Side-chain changes in a nanobody directed at a HicA family toxin

The target was a type II toxin-antitoxin system HicA family toxin from Gammaproteobacteria.

Target sequence: MNAKLDIQKTIEQLQQRKTNLCCEEVKSLLQSLGFEVRDGNRGGHKIFVHRGLPSFLSSSFNCGHGKNPEIKPAYIGKIIQVLKQYHDELEAYLEKTS

Starting nanobody, numbered sequentially rather than by an antibody scheme: QVQLQESGGGLVQPGGSLRLSCAASGDDFDDYNVGWYRQAPGHQRELVAVKNVVGIARYTESVKGRFTISRDNARKMVYLQMNSLKPEDTAVYYCNALDLFFSDDSGPYDNYWGQGTQVTVSS

Structure prediction before any mutation:
């Protein structure tokens, strides 16, 4: 597995499909990179963390209401920013676990 | 929407210990990242410690090994155990809660702050 390429592909998918991504797709993409996703106390709210990134604490997105709703583009942008900001730590983590 | 109130500050000698407490009121405390910041005269407020919703903690380098952040979600409390205190730890300490969910989906996270509690480390 090439960690750098996998991170790049995930960012590209998020950028290209920004208005067509559903919550379960985003959850699966984050989980494939080692993130943990949990429900918040408020409906539709998701919190994601990563135990292998020393500098990252947590971030979030909102799935909205209903069955597998699309995620608002602002949350996709925030997720992309996390992946870019913590890219080096994430790459190191994925290389260790592959 | 969280209200925070700190307690436990005071005057201690170098090498001493203090435990700061922060009582939170309001809903959804379990969803917040919590933390302690401090501000000394003439300086900007700086991060001391943070703890996320799953219990992962981060500390500024100058306090690692001396300070421990903890939280009790059932009682809505945040704590900072401060050991081996030094004069440079003298500051007003602020409890912080960061709501990971912003109300209009476009803005920054909402920060909530307590009023602060003075810690003075002096002989």
């Amino acid at each position: 597995m090439n960690a750098k390429l996998d991170i790049q592909k995930t960012i590209e998918q998020l950028q290209q499909r920004k208005t067509n991504l559903c919550c379960e797709e985003v959850k699966s993409l984050l989980q494939s990179l080692g993130f943990e996703v949990r429900d918040g106390n408020r409906g539709g709210h998701k919190i994601f963390v990563h135990r292998g990134l020393p500098s990252f604490l947590s971030s979030s997105f909102n799935c909205g209401h209903g069955k597998n709703p699309e995620i608002k583009p602002a949350y996709i942008g925030k997720i992309i920013q996390v992946l870019k900001q913590y890219h080096d730590e994430l790459e190191a983590y994925l290389e260790k676990t592959s | 929407q969280v209200q925070l109130q700190e307690s436990g500050g005071g005057l201690v000698q170098p090498g001493g210990s203090l435990r700061l407490s922060c009582a939170a009121s309001g809903d959804d405390f379990d969803d917040y990242n919590v933390g302690w910041y401090r501000q000394a005269p003439g300086h900007q407020r700086e991060l001391v410690a943070v703890k996320n919703v799953v219990g992962i903690a981060r500390y500024t380098e100058s306090v690692k090994g001396r300070f421990t952040i903890s939280r009790d979600n059932a009682r809505k409390m945040v704590y900072l155990q401060m050991n081996s205190l030094k004069p440079e730890d003298t500051a007003v300490y602020y409890c912080n809660a960061l709501d990971l969910f912003f109300s209009d989906d476009s803005g920054p996270y909402d920060n909530y702050w307590g009023q602060g509690t003075q810690v003075t480390v002096s002989s």

All structures and binding outcomes described here were computational predictions, not measurements.

1. The change R58→W, in CDR2, moved predicted binding downward from the starting design. The arginine had hydrogen-bonded to the backbone of target L53, P54 and F56 and rested against P54 and L57. Tryptophan probably could not reproduce these bonds, although the variant could not be placed reliably on the target, which left this explanation uncertain.

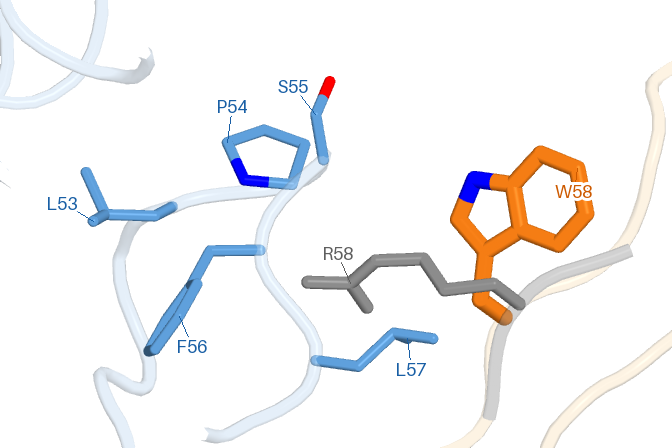
R58→W beside target residues L53 to L57, with the old side chain in gray, the new one in orange and the target's residues in blue. Only one of the repeated predictions is pictured each time, with dashes for its possible hydrogen bonds; a bond that most other predictions lack is treated as absent in the text.

2. The I56→V/D99→L variant was predicted to bind about as strongly as the starting design, which remained the running best. In CDR2, valine preserved the contact with target R51. In CDR3, leucine gave up a salt bridge to target R42 and only grazed I47. Binder D30 gained a backbone hydrogen bond to target R38, but other contacts were lost, so the contacts did not readily explain the tie.

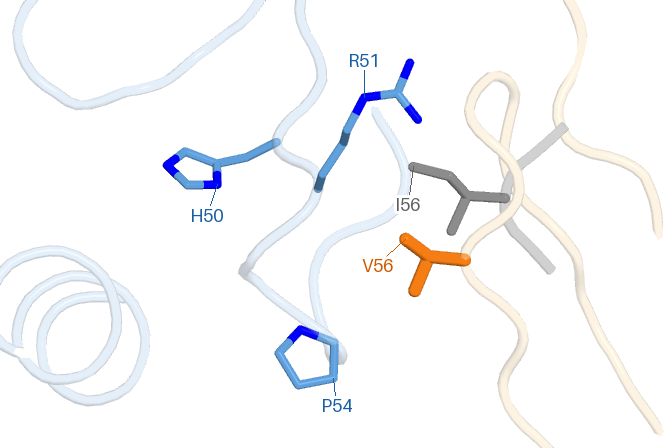
I56→V with target H50, R51 and P54.

3. With D28→F/D104→E, computed binding came out stronger, and the variant became the running best. In CDR1, phenylalanine exchanged a salt bridge with target R42 for contact with both N41 and R42, plausibly because a flat ring can lie along amide and guanidinium groups. Binder D31 also gained a hydrogen bond to target N41. Position 104, in CDR3, made no lasting contact before or after, but neither change was tested alone.

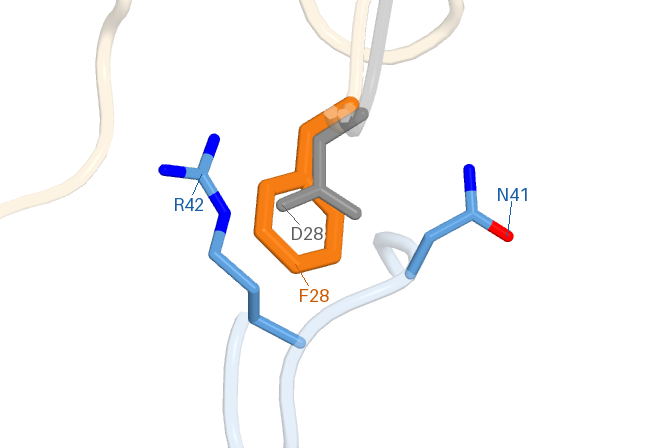
D28→F with target N41 and R42.

4. The CDR3 pair F101→Y/F102→P gave tighter predicted binding and was carried forward. Y101 met target R42, H45 and N62, as the phenylalanine had. Proline gave up backbone hydrogen bonds to target N62 and Y75 and close contact with Y75 and K78, merely brushing S60 and Y75. However, binder L100, D105 and S106 gained contacts with target I47, Y75 and A74, respectively, suggesting that the loop as a whole sat better.

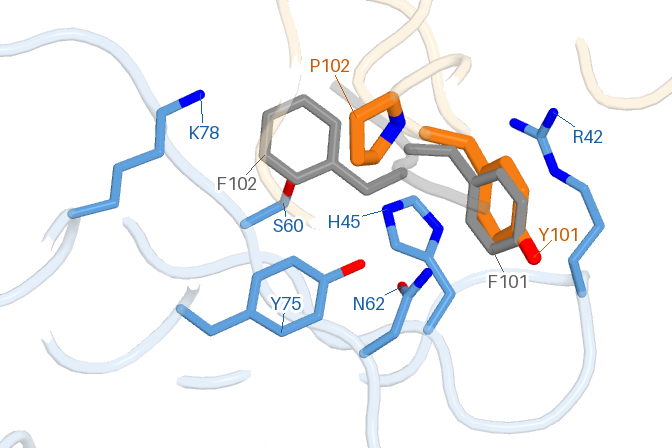
F101→Y/F102→P among target R42, H45, S60, N62, Y75 and K78.

5. For D31→S/N33→L, both in CDR1, the direction of predicted binding was steeply downward. D31 had touched target G40, N41, H45 and I47, hydrogen-bonded to N41 and formed a salt bridge with R42; serine reached only G40. Leucine at position 33 stayed against target L57 but lost the hydrogen bond to S58. Either loss of polar pairing could have contributed, and the pair was discarded.

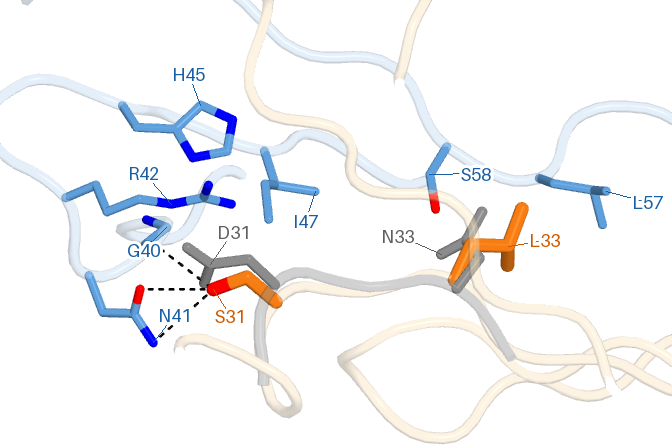
D31→S/N33→L with target G40, N41, R42, H45, I47, L57 and S58.

6. The Y101→F/E104→G variant was expected to bind less strongly than the running best and was not kept. Without its hydroxyl, the ring at 101 retained target R42 and H45 but left N62 for K46, I47 and S60, while binder L100 lost its backbone hydrogen bond to target H45. Residue 104 only skimmed target Y75 in either form. The displaced ring seemed the likelier cause, although this trial could not separate the changes.

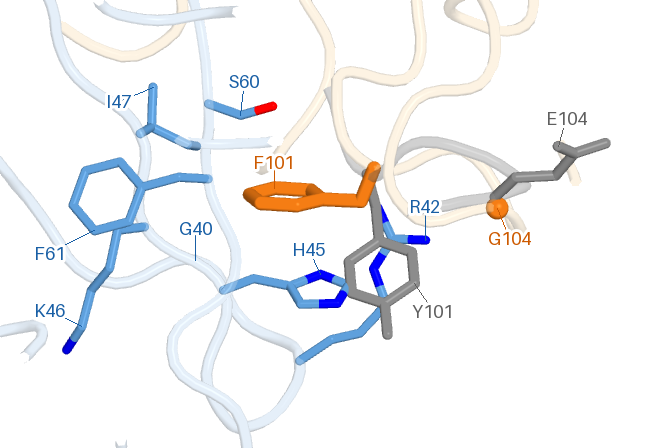
Y101→F/E104→G with target R42, H45, K46, I47 and S60.

7. With L100→I/P102→E, modelled binding came out weaker than for the running best. Isoleucine kept target I47 and the backbone bond to S60, but lost S58 and the backbone bond to H45. Glutamate engaged the target more than proline had, bonding to S59 and, through its backbone, to S60 and Y75. The pose shifted, however, and binder F28 left target N41 and R42. These losses apparently outweighed the local gains.

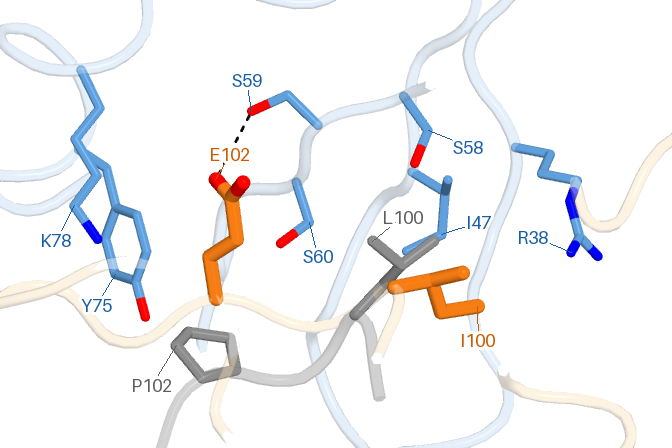
L100→I/P102→E with target I47, S58, S59, S60 and Y75.

8. Carrying Y101→F alone, the nanobody was predicted to bind far more loosely than the running best. The ring again left target N62 and spread toward K46, I47 and S60, and binder L100 again lost its backbone bond to target H45. This isolated the hydroxyl as important alongside P102, probably for positioning the ring, since wider contact did not compensate. The milder decline in trial 6 suggested that E104→G had partly offset the loss, for reasons the contacts did not reveal.

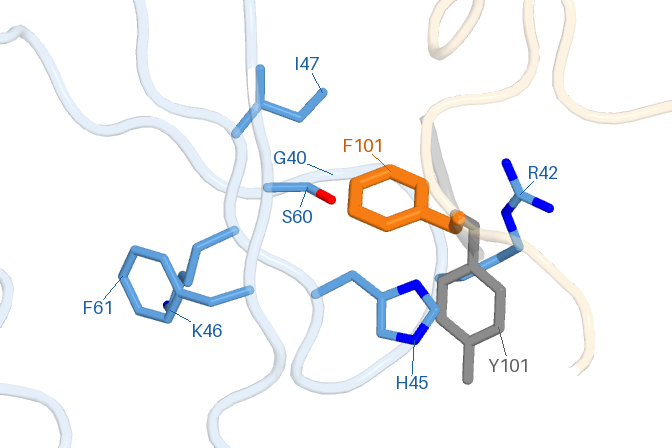
Y101→F with target G40, R42, H45, K46, I47, S60 and F61.

9. The single change D31→Y sent predicted binding sharply downward. Tyrosine still lay against target G40 and N41, but lost the hydrogen bonds to N41, the salt bridge to R42 and the contacts with H45 and I47. Binder F28 also parted from target R42. Together with trial 5, this suggested that the basic target loop favored a compact carboxylate over a neutral hydroxyl-bearing side chain, small or large.

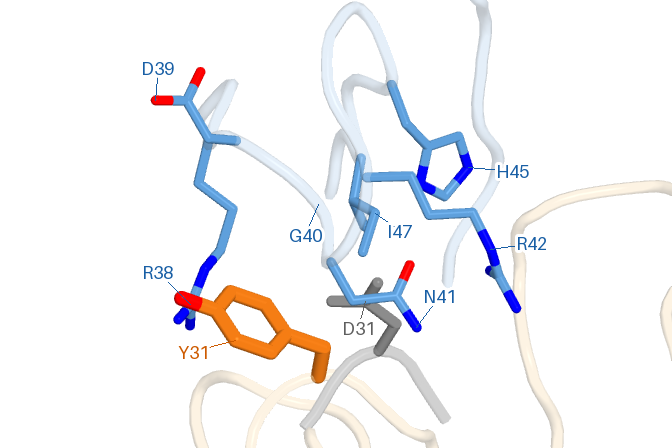
D31→Y with target R38, G40, N41, R42, H45 and I47.

10. The L100→F/Y109→F variant was computed to bind much less strongly than the running best. F100 moved from target I47 and S58 to S59, keeping the backbone bond to S60 but not that to H45. Further along CDR3, Y109 had hydrogen-bonded to target S59 and S60, whereas phenylalanine made no persistent contact. Excess bulk at 100 and the missing hydroxyl at 109 were both plausible causes. A new salt bridge from binder D110 to target R42 did not make up the deficit.

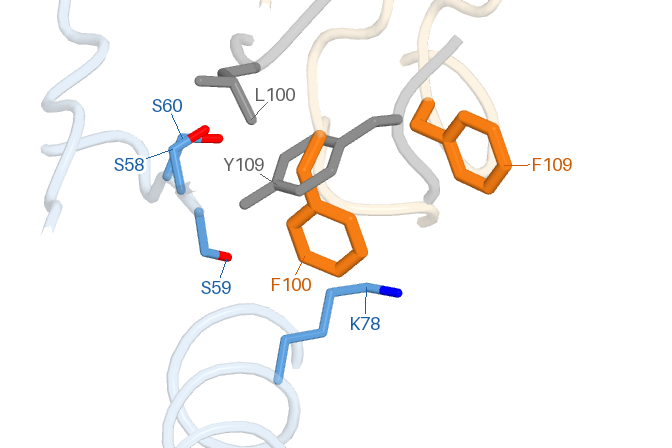
L100→F/Y109→F with target S58, S59, S60 and K78, the previous binder superimposed on the new pose.

11. With Y109→W, predicted binding came out about equal to that of the running best, and tyrosine was retained. Tryptophan leaned on target S59 and hydrogen-bonded to S60, in place of tyrosine's bonds to both serines. This serine-rich strand therefore appeared to accept either aromatic side chain able to donate a hydrogen bond.

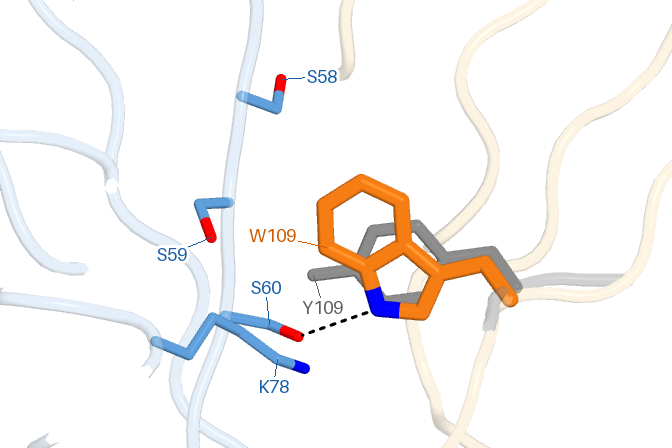
Y109→W with target S58, S59, S60 and K78.

12. The pair F28→E/V50→K loosened modelled binding and was set aside. Glutamate touched target R42 without forming a salt bridge and lost phenylalanine's contact with N41, while binder D31 lost a hydrogen bond to that same asparagine. In CDR2, lysine kept valine's contact with target L57 but placed a charge beside a hydrophobic side chain. Either change could have been responsible.

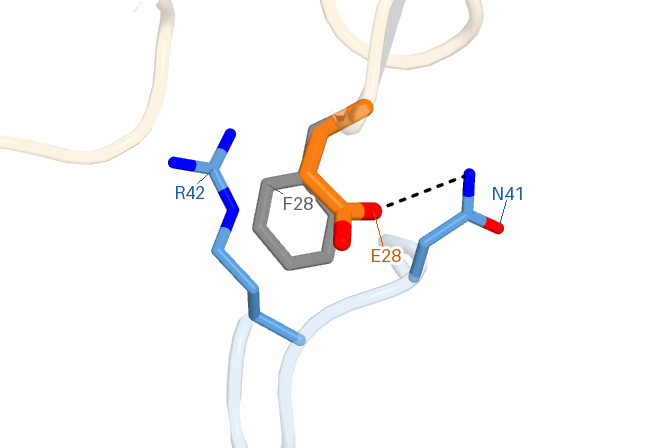
F28→E with target N41 and R42.

13. For R58→K/P108→S, the direction of predicted binding was upward, giving a new running best. Lysine kept the hydrogen bond to the backbone of target P54, lost that to L53 and added contact with L57. Position 108, in CDR3, had no stable contact in either form. Elsewhere, binder P102 settled against target S60, F61 and N62, while binder D105 lost its salt bridge to target K72. Removing P108 may have let CDR3 reseat, but the two contributions were not separated.

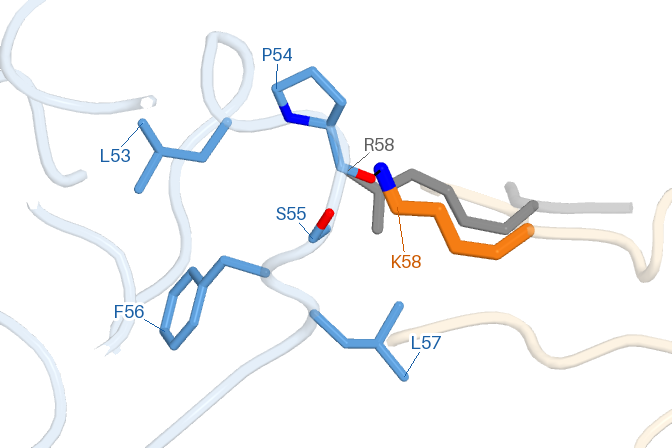
R58→K beside target residues L53 to L57.

14. The V54→I variant was expected to bind about as strongly as the running best, and valine was kept. The longer CDR2 side chain reached target R38 and R51 in addition to V49. Extra contact with these flexible arginines presumably contributed little.

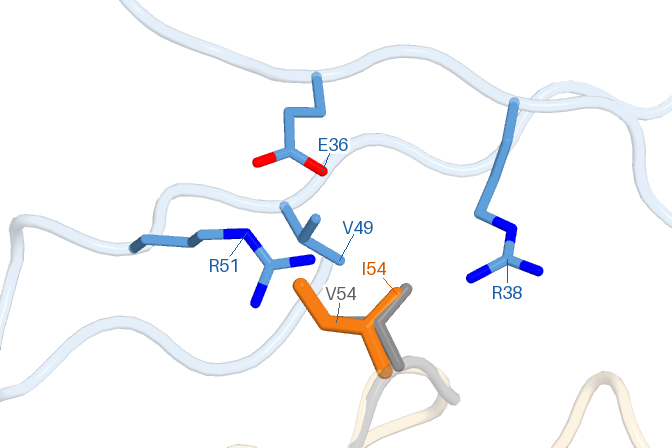
V54→I with target E36, R38, V49 and R51.

15. With N33→D, computed binding came out stronger than for the running best, and the change was adopted. Aspartate, nearly identical in shape to asparagine, kept the contact with target L57 and the hydrogen bond to S58. Binder N52 gained its own bond to that serine, although binder V53 left target I47. The carboxylate, a stronger acceptor, may have organized the polar network around target S58.

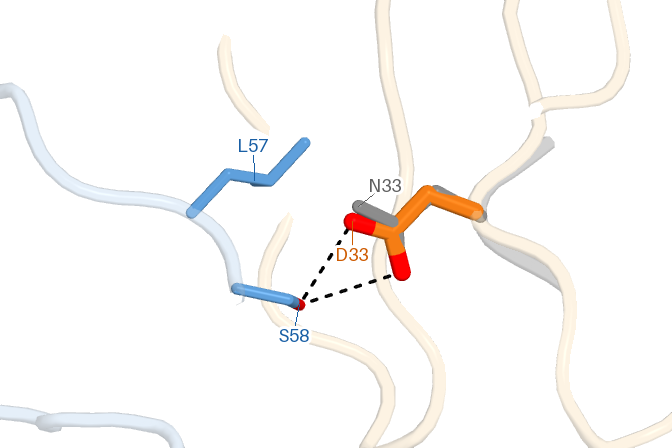
N33→D with target L57 and S58.

16. Carrying L100→Y/Y109→M, the nanobody was predicted to bind far more loosely than the running best. Y100 lay along target S58 and S59, losing I47 and the backbone bond to H45. Methionine kept none of Y109's bonds to target S59 and S60 and found no lasting partner. As in trial 10, an aromatic residue at 100 accompanied the loss of a donor at 109, so their costs could not be distinguished.

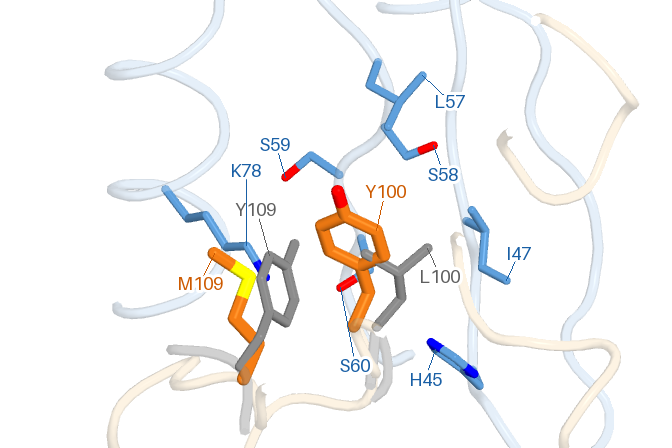
L100→Y/Y109→M with target H45, I47, S58, S59 and S60.

The best design overall came from trial 15 and carried D28→F/N33→D/R58→K/F101→Y/F102→P/D104→E/P108→S. Its interface was modelled with confidence, and its predicted binding was far stronger than that of the starting design.

Final sequence: QVQLQESGGGLVQPGGSLRLSCAASGDFFDDYDVGWYRQAPGHQRELVAVKNVVGIAKYTESVKGRFTISRDNARKMVYLQMNSLKPEDTAVYYCNALDLYPSEDSGSYDNYWGQGTQVTVSS

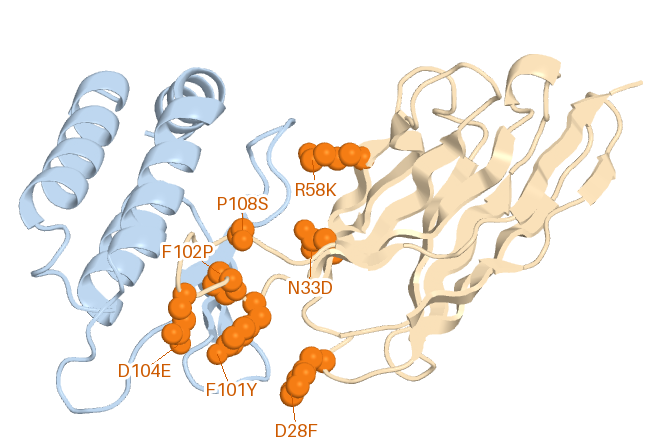
The whole final complex, with the target in pale blue, the binder in pale orange and the side chains that differ from the start as orange spheres.

Taken together, the predictions favored a binder that engaged both the target's G40–R42 loop and its L57–N62 stretch. The clearest preferences came from single changes: aspartate at binder position 31, pairing with target R38, N41 and R42; aspartate at 33, bonding to target S58; and tyrosine at 101, lying against target R42 and H45 and bonding to N62. At binder position 109, an aromatic hydrogen-bond donor, either tyrosine or tryptophan, suited target S59 and S60.

Paired changes gave more tentative support to binder F28 against target N41 and R42, binder L100 against target I47, binder P102 along the target's S60–N62 strand, and binder K58 bonding to the backbone around target P54. The predictions disfavored neutral replacements for binder D31, removal of the Y101 hydroxyl, an aromatic residue at 100 combined with a nonpolar one at 109 and, less certainly, tryptophan at 58. Added contact alone was a poor guide, and the favored designs preserved the polar anchors of CDR1 and CDR3 together.